The binder covered a surface of the Escherichia phage-associated protein of the ECs1072 family made up of a C-terminal strand, a loop and parts of the neighboring helices. All structures and binding outcomes described here were predicted from modeled complexes, and none was measured.

Target sequence: MSGNIYTLYKSHCENVGKYRGIEISGVVSSVEISKVESRATLLTLLDLVLHEHRKKFGTPYNQLNGKKALVHLILMKHHWMPKQINEMKFDELLLSIQDELTLDKISVTARLSRLEITNSSL

Starting minibinder, 86 residues: SAIEDAFRNLSGDQIVAQLARLFGQKFLDDYAEAVRLLRAEGQDEVRIWLHGPELGHDFSLIPRPDPNDPSAIEVTLRIYPYSDDN

Computed backbone of the complex, before any changes:
């Protein structure tokens, strides 16, 4: 994984924001930005999980680039045929590996924010 | 990092002042709009995103009504380094 986890997350925030018509800069409603942040966090976790999967199971002859890592992960987990996996919608694929996306094998939260401070202002 | 250390142990007023020093009038205008949204339009919280590529960090400031004093503003600052080394 090149770059740090925040720059990956930021890229997802920008892409999801574009899809939703939300600019991630300046003053933003917390309700709308929360939806962008939740989706970006999920996509970041997926990228990290697939990166580790490629490291573990990639070969010089098949590095599991792109969607191949996700298809292979699901194949190994559920033993569904690749044709069936390739016909599923993306959100269905994410649901099928939801337990993999909540594992804290990588301290995502600790790396997204280095410092959090809450204090009163008058 | 030096950026993170500059915010450590600051009060809410000091956090706002420090962000104003780094981002100038644009931030002050954004903060004033955020306070207006909290107080005049009754929003529960507002977020201000500050992109500092020359600082190697982004910042998210989240002002909200202080739960212990409705006349005050509570601010939460989150600092995001672009590199694990910053």
């Amino acid at each position: 994984m090149s770059g740090n986890i925040y720059t990956l997350y930021k890229s997802h925030c920008e892409n999801v924001g574009k899809y939703r018509g939300i600019e991630i800069s300046g003053v933003v409603s917390s309700v709308e930005i929360s939806k962008v942040e939740s989706r970006a966090t999920l996509l970041t976790l997926l990228d990290l999980v697939l990166h580790e999967h490629r490291k573990k199971f990639g070969t010089p002859y098949n590095q599991l680039n792109g969607k191949k890592a996700l298809v292979h992960l699901i194949l190994m987990k559920h033993h569904w045929m690749p044709k069936q996996i390739n016909e599923m919608k993306f959100d269905e694929l994410l649901l099928s590996i939801q337990d993999e996306l909540t594992l804290d094998k990588i301290s995502v939260t600790a790396r997204l924010s280095r410092l959090e401070i809450t204090n009163s202002s008058l | 990092s030096a950026i993170e250390d500059a915010f450590r142990n600051l009060s809410g007023d000091q956090i706002v002042a420090q962000l104003a020093r780094l981002f100038g009038q644009k931030f002050l205008d954004d903060y004033a709009e955020a306070v207006r949204l909290l107080r005049a339009e009754g929003q529960d919280e507002v977020r201000i995103w500050l992109h500092g590529p020359e600082l190697g960090h982004d910042f998210s400031l989240i002002p909200r009504p202080d739960p212990n004093d409705p006349s005050a503003i509570e601010v939460t600052l989150r600092i995001y380094p672009y590199s694990d080394d910053n």

Binder R47, W49 and H51 lay along target loop I24–V28, while binder D58, Y80 and Y82 gathered around target Y6. Each variant was built from and compared with the reference, the best design up to that point.

## Variant 1

E4K and D69W changed binder helix and loop residues that lacked steady target contacts, while Y80F changed a strand 3 residue resting against target Y6 and L112. Together they were predicted to weaken binding greatly. No reliable binding pose emerged, so the loss could not be assigned to the missing hydroxyl or to either charge change.

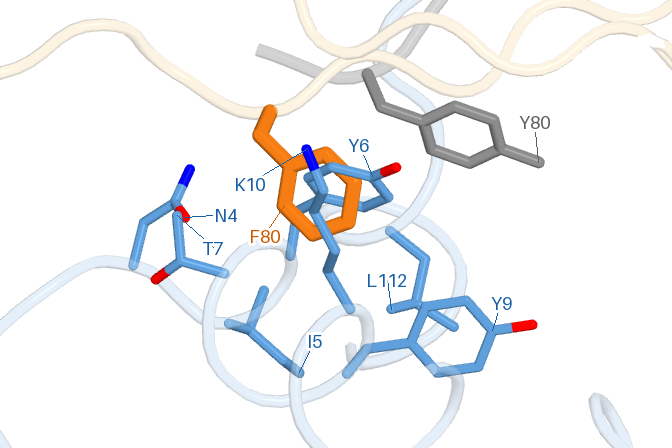
Y80F overlaid on the reference pose near target Y6, K10 and L112, with the old side chain gray, the new one orange and target residues blue. Each close-up shows one of several predicted models, with close polar atoms joined by dashes; the description keeps to bonds found in a majority of the models.

## Variant 2

E4D shortened an acid in helix 1, and S11G removed a loop side chain; neither original residue steadily touched the target. Predicted binding was essentially unchanged, and the reference stayed. D4 only grazed target S113, and G11 target I117, probably too lightly to matter.

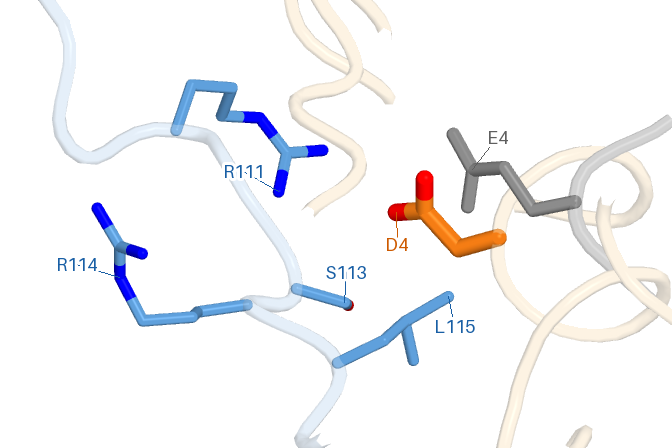
E4D near target S113, R114 and L115.

## Variant 3

E4P alone replaced the same non-contacting glutamate. This change was expected to help, and it entered the reference. P4 lay against target R114, and binder N86 gained a backbone hydrogen bond to that arginine. Proline is often tolerated near the start of a helix, and its ring may have offered a compact nonpolar surface that glutamate and aspartate lacked.

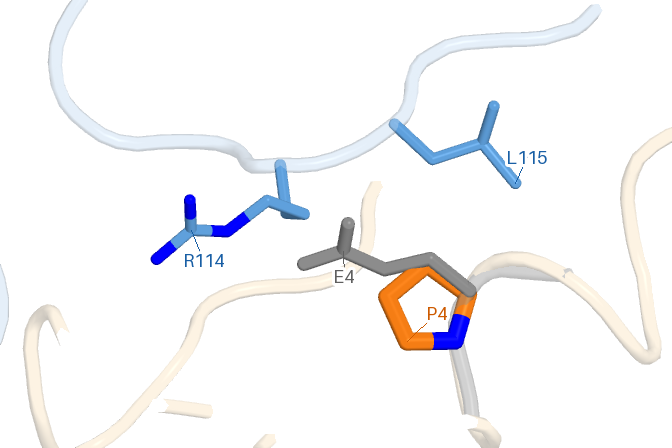
E4P with target R114 and L115.

## Variant 4

S71N altered a loop residue that brushed target L122. In strand 3, Y80E replaced the ring contacting target Y6, L112 and S113, and P81F replaced the proline against target R114. The variant was expected to be a much weaker binder. Its placement was uncertain; a charge at an aromatic packing site or the loss of proline's backbone restraint could have been responsible.

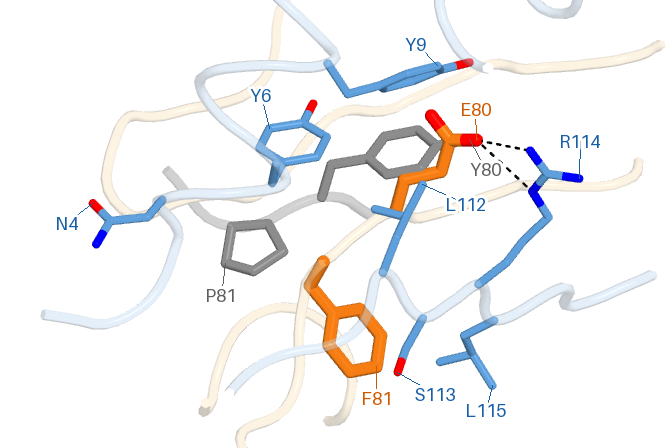
Y80E and P81F near target Y6, L112, S113 and R114.

## Variant 5

R78Q neutralized a strand 3 arginine that lay along target E116 and formed a salt bridge with it. The change was predicted to weaken binding. Q78 only skimmed target R114–E116, and binder I79 lost its backbone pairing with target R114. A long, positive side chain may have helped hold the strands together.

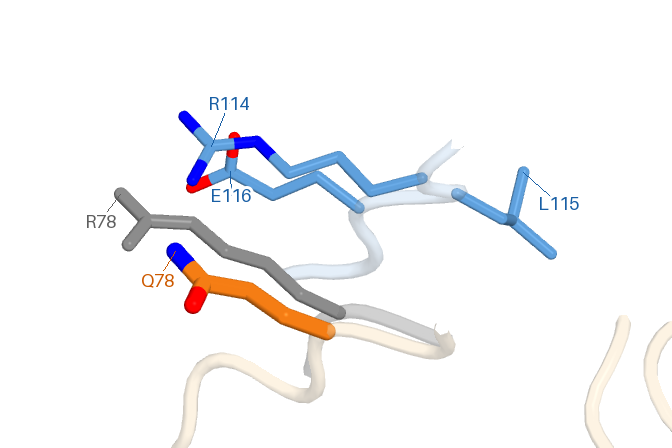
R78Q opposite target R114, L115 and E116.

## Variant 6

R47K changed a loop arginine that bonded to the backbone of target V28, touched target I33 and paired with target E37. Alongside it, E74Y changed a strand residue against target T118, and Y82Q a loop residue engaging target Y6 and K10. The combination was expected to hurt badly. K47 kept the backbone bond and salt bridge but not the I33 contact, Y74 reached target S120, and Q82 merely brushed target N4 and T7. Lost packing at positions 47 and 82 was a plausible cause, though neither was isolated.

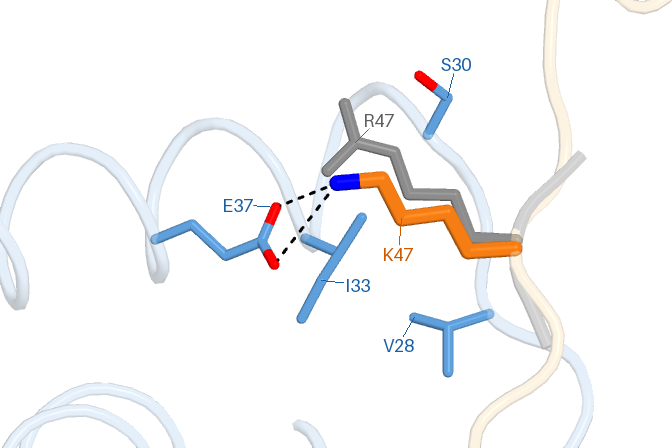
R47K with target V28, S30, I33 and E37.

## Variant 7

L77R and Y80K placed positive charges in strand 3, where L77 paired with the backbone of target I117 and Y80 met target Y6, L112 and S113. Much weaker binding was predicted, with no dependable pose. Either charge may have suited its partly nonpolar surroundings poorly.

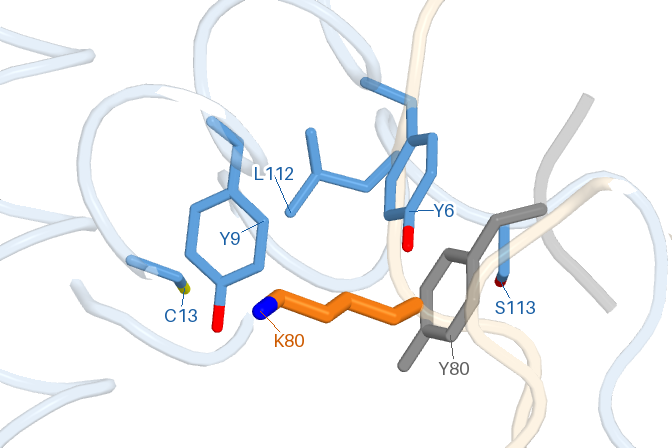
Y80K overlaid on the reference pose near target Y6, L112 and S113.

## Variant 8

R8E, E45R and D66R each reversed a charge. Helix residue R8 had rested on target L115, while loop residues E45 and D66 had hydrogen-bonded to target S30 and S120, respectively. The result was expected to be a weaker binder. R45 still bonded to target S30 through the backbone, but E8 and R66 made no lasting contacts, and the binder shifted. Losing both holds on the target's C-terminal strand may have allowed that movement.

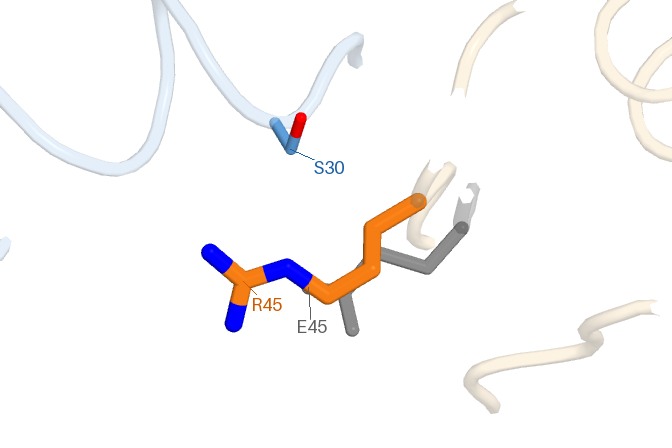
E45R beside target S30.

## Variant 9

S11D changed a loop residue lightly touching target N119 and S120, T76L a strand residue hydrogen-bonded to target T118, and Y80F the tyrosine against target Y6, L112 and S113. These changes were expected to hurt. D11 had no steady partner, L76 leaned on target E116, and F80 kept target Y6 and L112 but lost S113. Either missing strand hydroxyl could have mattered, although phenylalanine here proved compatible with a defined pose.

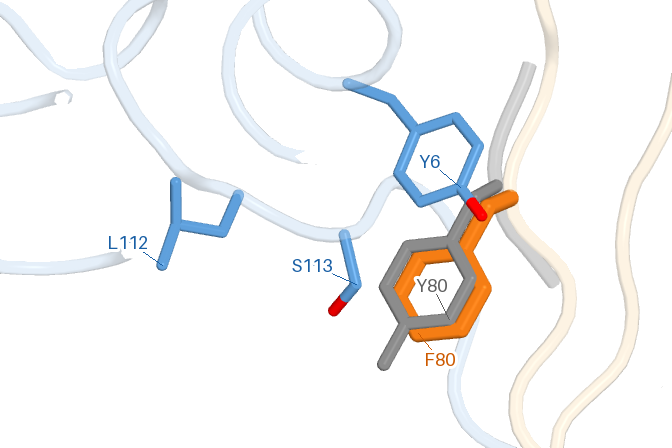
Y80F with target Y6, L112 and S113.

## Variant 10

E74N and L77S altered strand 3 opposite target T118 and I117, and D84M replaced a tail residue hydrogen-bonded to target N4 and R114. The set was predicted to weaken binding sharply. N74 and M84 made only glancing contacts, while S77 preserved the backbone pairing with target I117. That pairing apparently could not make up for the lost tail bonds or reduced side-chain packing.

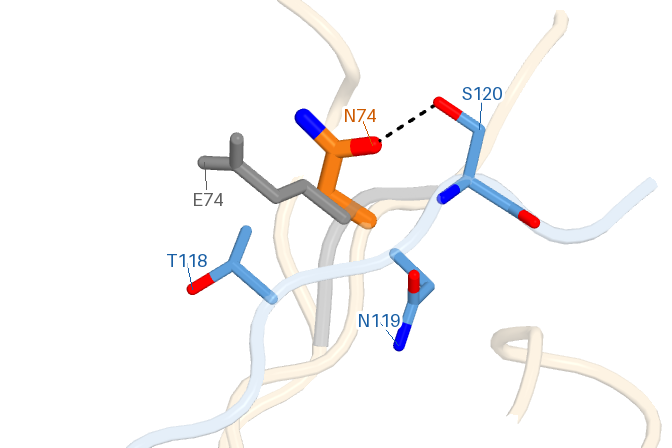
E74N near target T118, N119 and S120.

## Variant 11

Y80L removed the ring that met target Y6, L112 and S113, and D84S shortened the residue bonded to target N4 and R114. A far weaker binder was expected. L80 retained only target Y6, and S84 settled against target G3 without the former bonds. Leucine probably could not span the patch as the flat ring had, but the tail change may have contributed too.

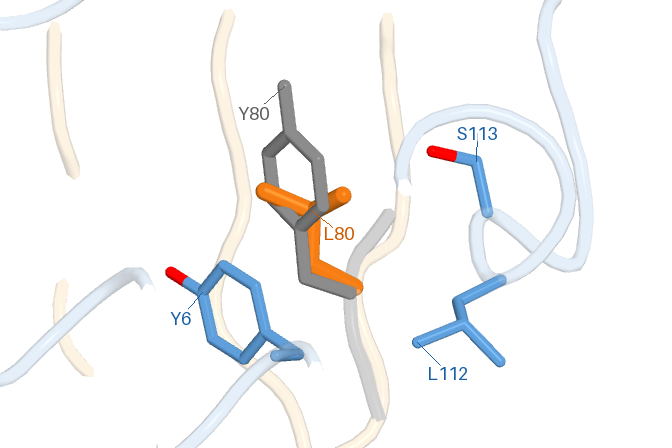
Y80L with target Y6, L112 and S113.

## Variant 12

D58Q neutralized a strand 2 acid that hydrogen-bonded to target Y6 and formed a salt bridge with target K10. D84A trimmed the tail residue bonded to target N4 and R114. The pair was expected to hurt severely. The complex could not be modeled with confidence, leaving the loss of these polar anchors as a tentative explanation.

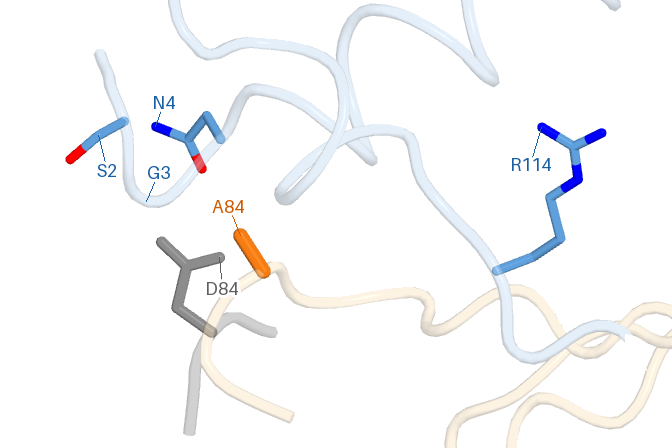
D84A near target G3, N4 and R114.

## Variant 13

T76V removed the hydroxyl from the residue bonded to target T118, and Y82N replaced the tyrosine engaging target Y6 and K10. Binding was predicted to weaken greatly. V76 rested on target E116, while N82 made only faint contact with target N4, Y6 and T7. As in variant 6, an amide seemed a poor substitute for the ring, though again it was not the only change.

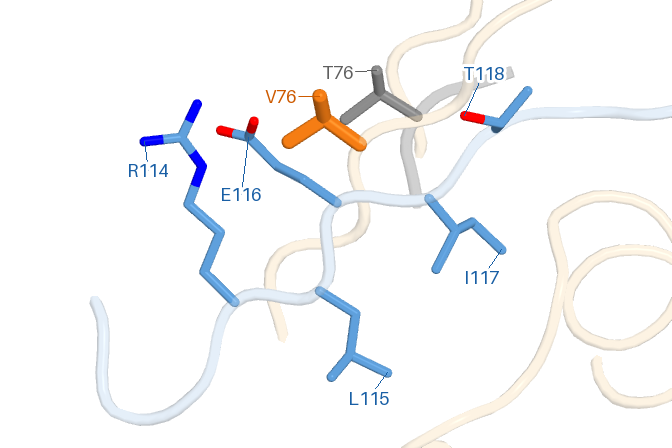
T76V opposite target E116, I117 and T118.

## Variant 14

P81L alone replaced the proline at the end of strand 3, which lay against target R114. This variant was expected to be a much weaker binder. It yielded no trustworthy pose, but proline's rigid backbone may have been positioning binder Y80 and Y82, a role that would also fit variant 4.

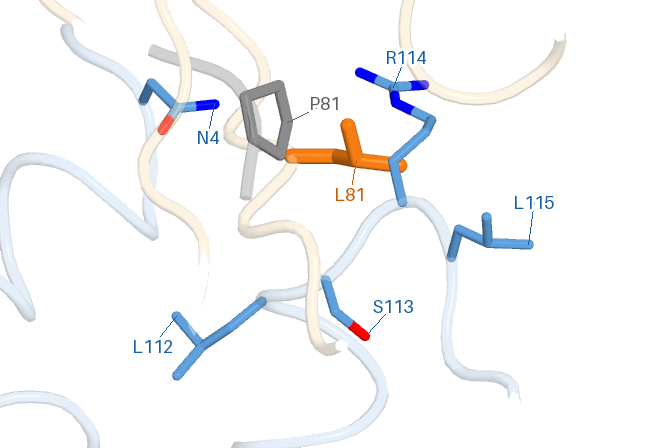
P81L overlaid on the reference pose near target N4, S113 and R114.

## Variant 15

S71D changed the loop serine brushing target L122, V75I enlarged a strand residue paired with the backbone of target N119, and R78K replaced the salt-bridge partner of target E116. Together they were predicted to strengthen binding, and all three were carried forward. D71 and I75 kept the earlier contacts, and K78 lay along target E116 without a salt bridge. Binder L77 gained packing against target I117, perhaps reflecting a closer fit between the strands. Lysine seemed to serve where glutamine had not, but no single change could be credited.

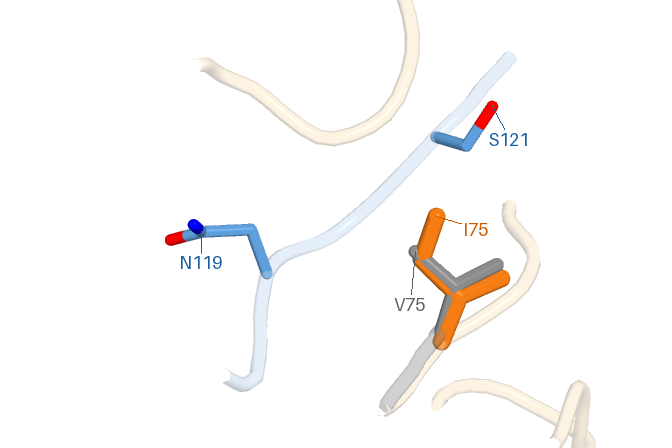
V75I near target N119 and S121.

## Variant 16

L37Q in helix 3 and V46A in a loop changed two residues that only grazed target V27. They were expected to help, and both joined the reference. Q37 still grazed target V27, A46 had no steady contact, and binder R47 gained packing against target S30. These small differences did not clearly explain the gain.

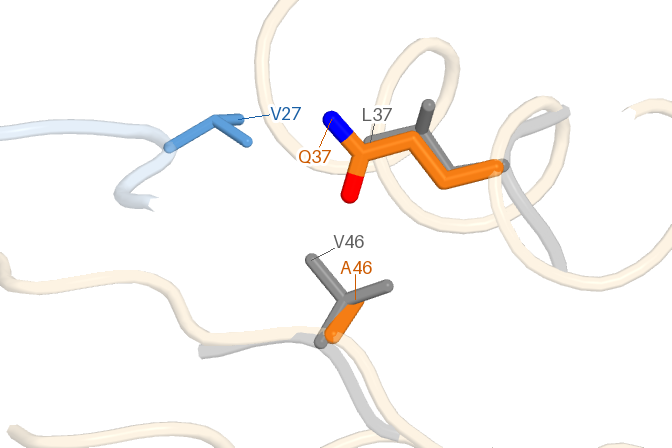
L37Q and V46A near target V27.

## Final design

Variant 16 was the best design overall, carrying E4P, L37Q, V46A, S71D, V75I and R78K. It was expected to be a far stronger binder than the starting design, and its interface was modeled with confidence.

Final sequence: SAIPDAFRNLSGDQIVAQLARLFGQKFLDDYAEAVRQLRAEGQDEARIWLHGPELGHDFSLIPRPDPNDPDAIEITLKIYPYSDDN

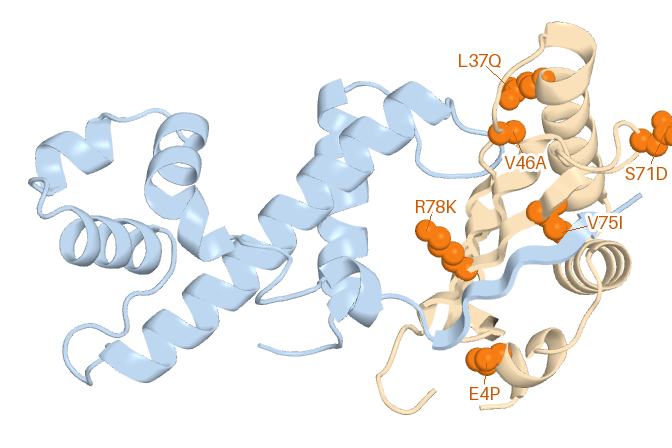
The final complex, with the target pale blue, the binder pale orange and side chains differing from the start as orange spheres.

The predictions favored a binder whose third strand paired with the target's C-terminal strand through the backbones of I73, I75, L77 and I79. The best designs kept those side chains hydrophobic, with threonine at 76 for target T118 and a long, positive residue at 78 for target E116. Prolines at binder positions 4 and 81, both against target R114, were each supported by a single-change variant.

Around target Y6, K10 and L112, the predictions favored binder tyrosines at 80 and 82 and aspartate at 58, with another aspartate at 84 in the tail, although this evidence came from combined changes. Binder R47, W49 and H51 held the target's I24–V28 loop, with the arginine also reaching target E37; W49 and H51 were never varied. The models argued against replacing P81 with leucine or neutralizing position 78 with glutamine, and against combinations that removed the tyrosine rings, put charge at 77 or 80, or reversed the charges of contacting residues.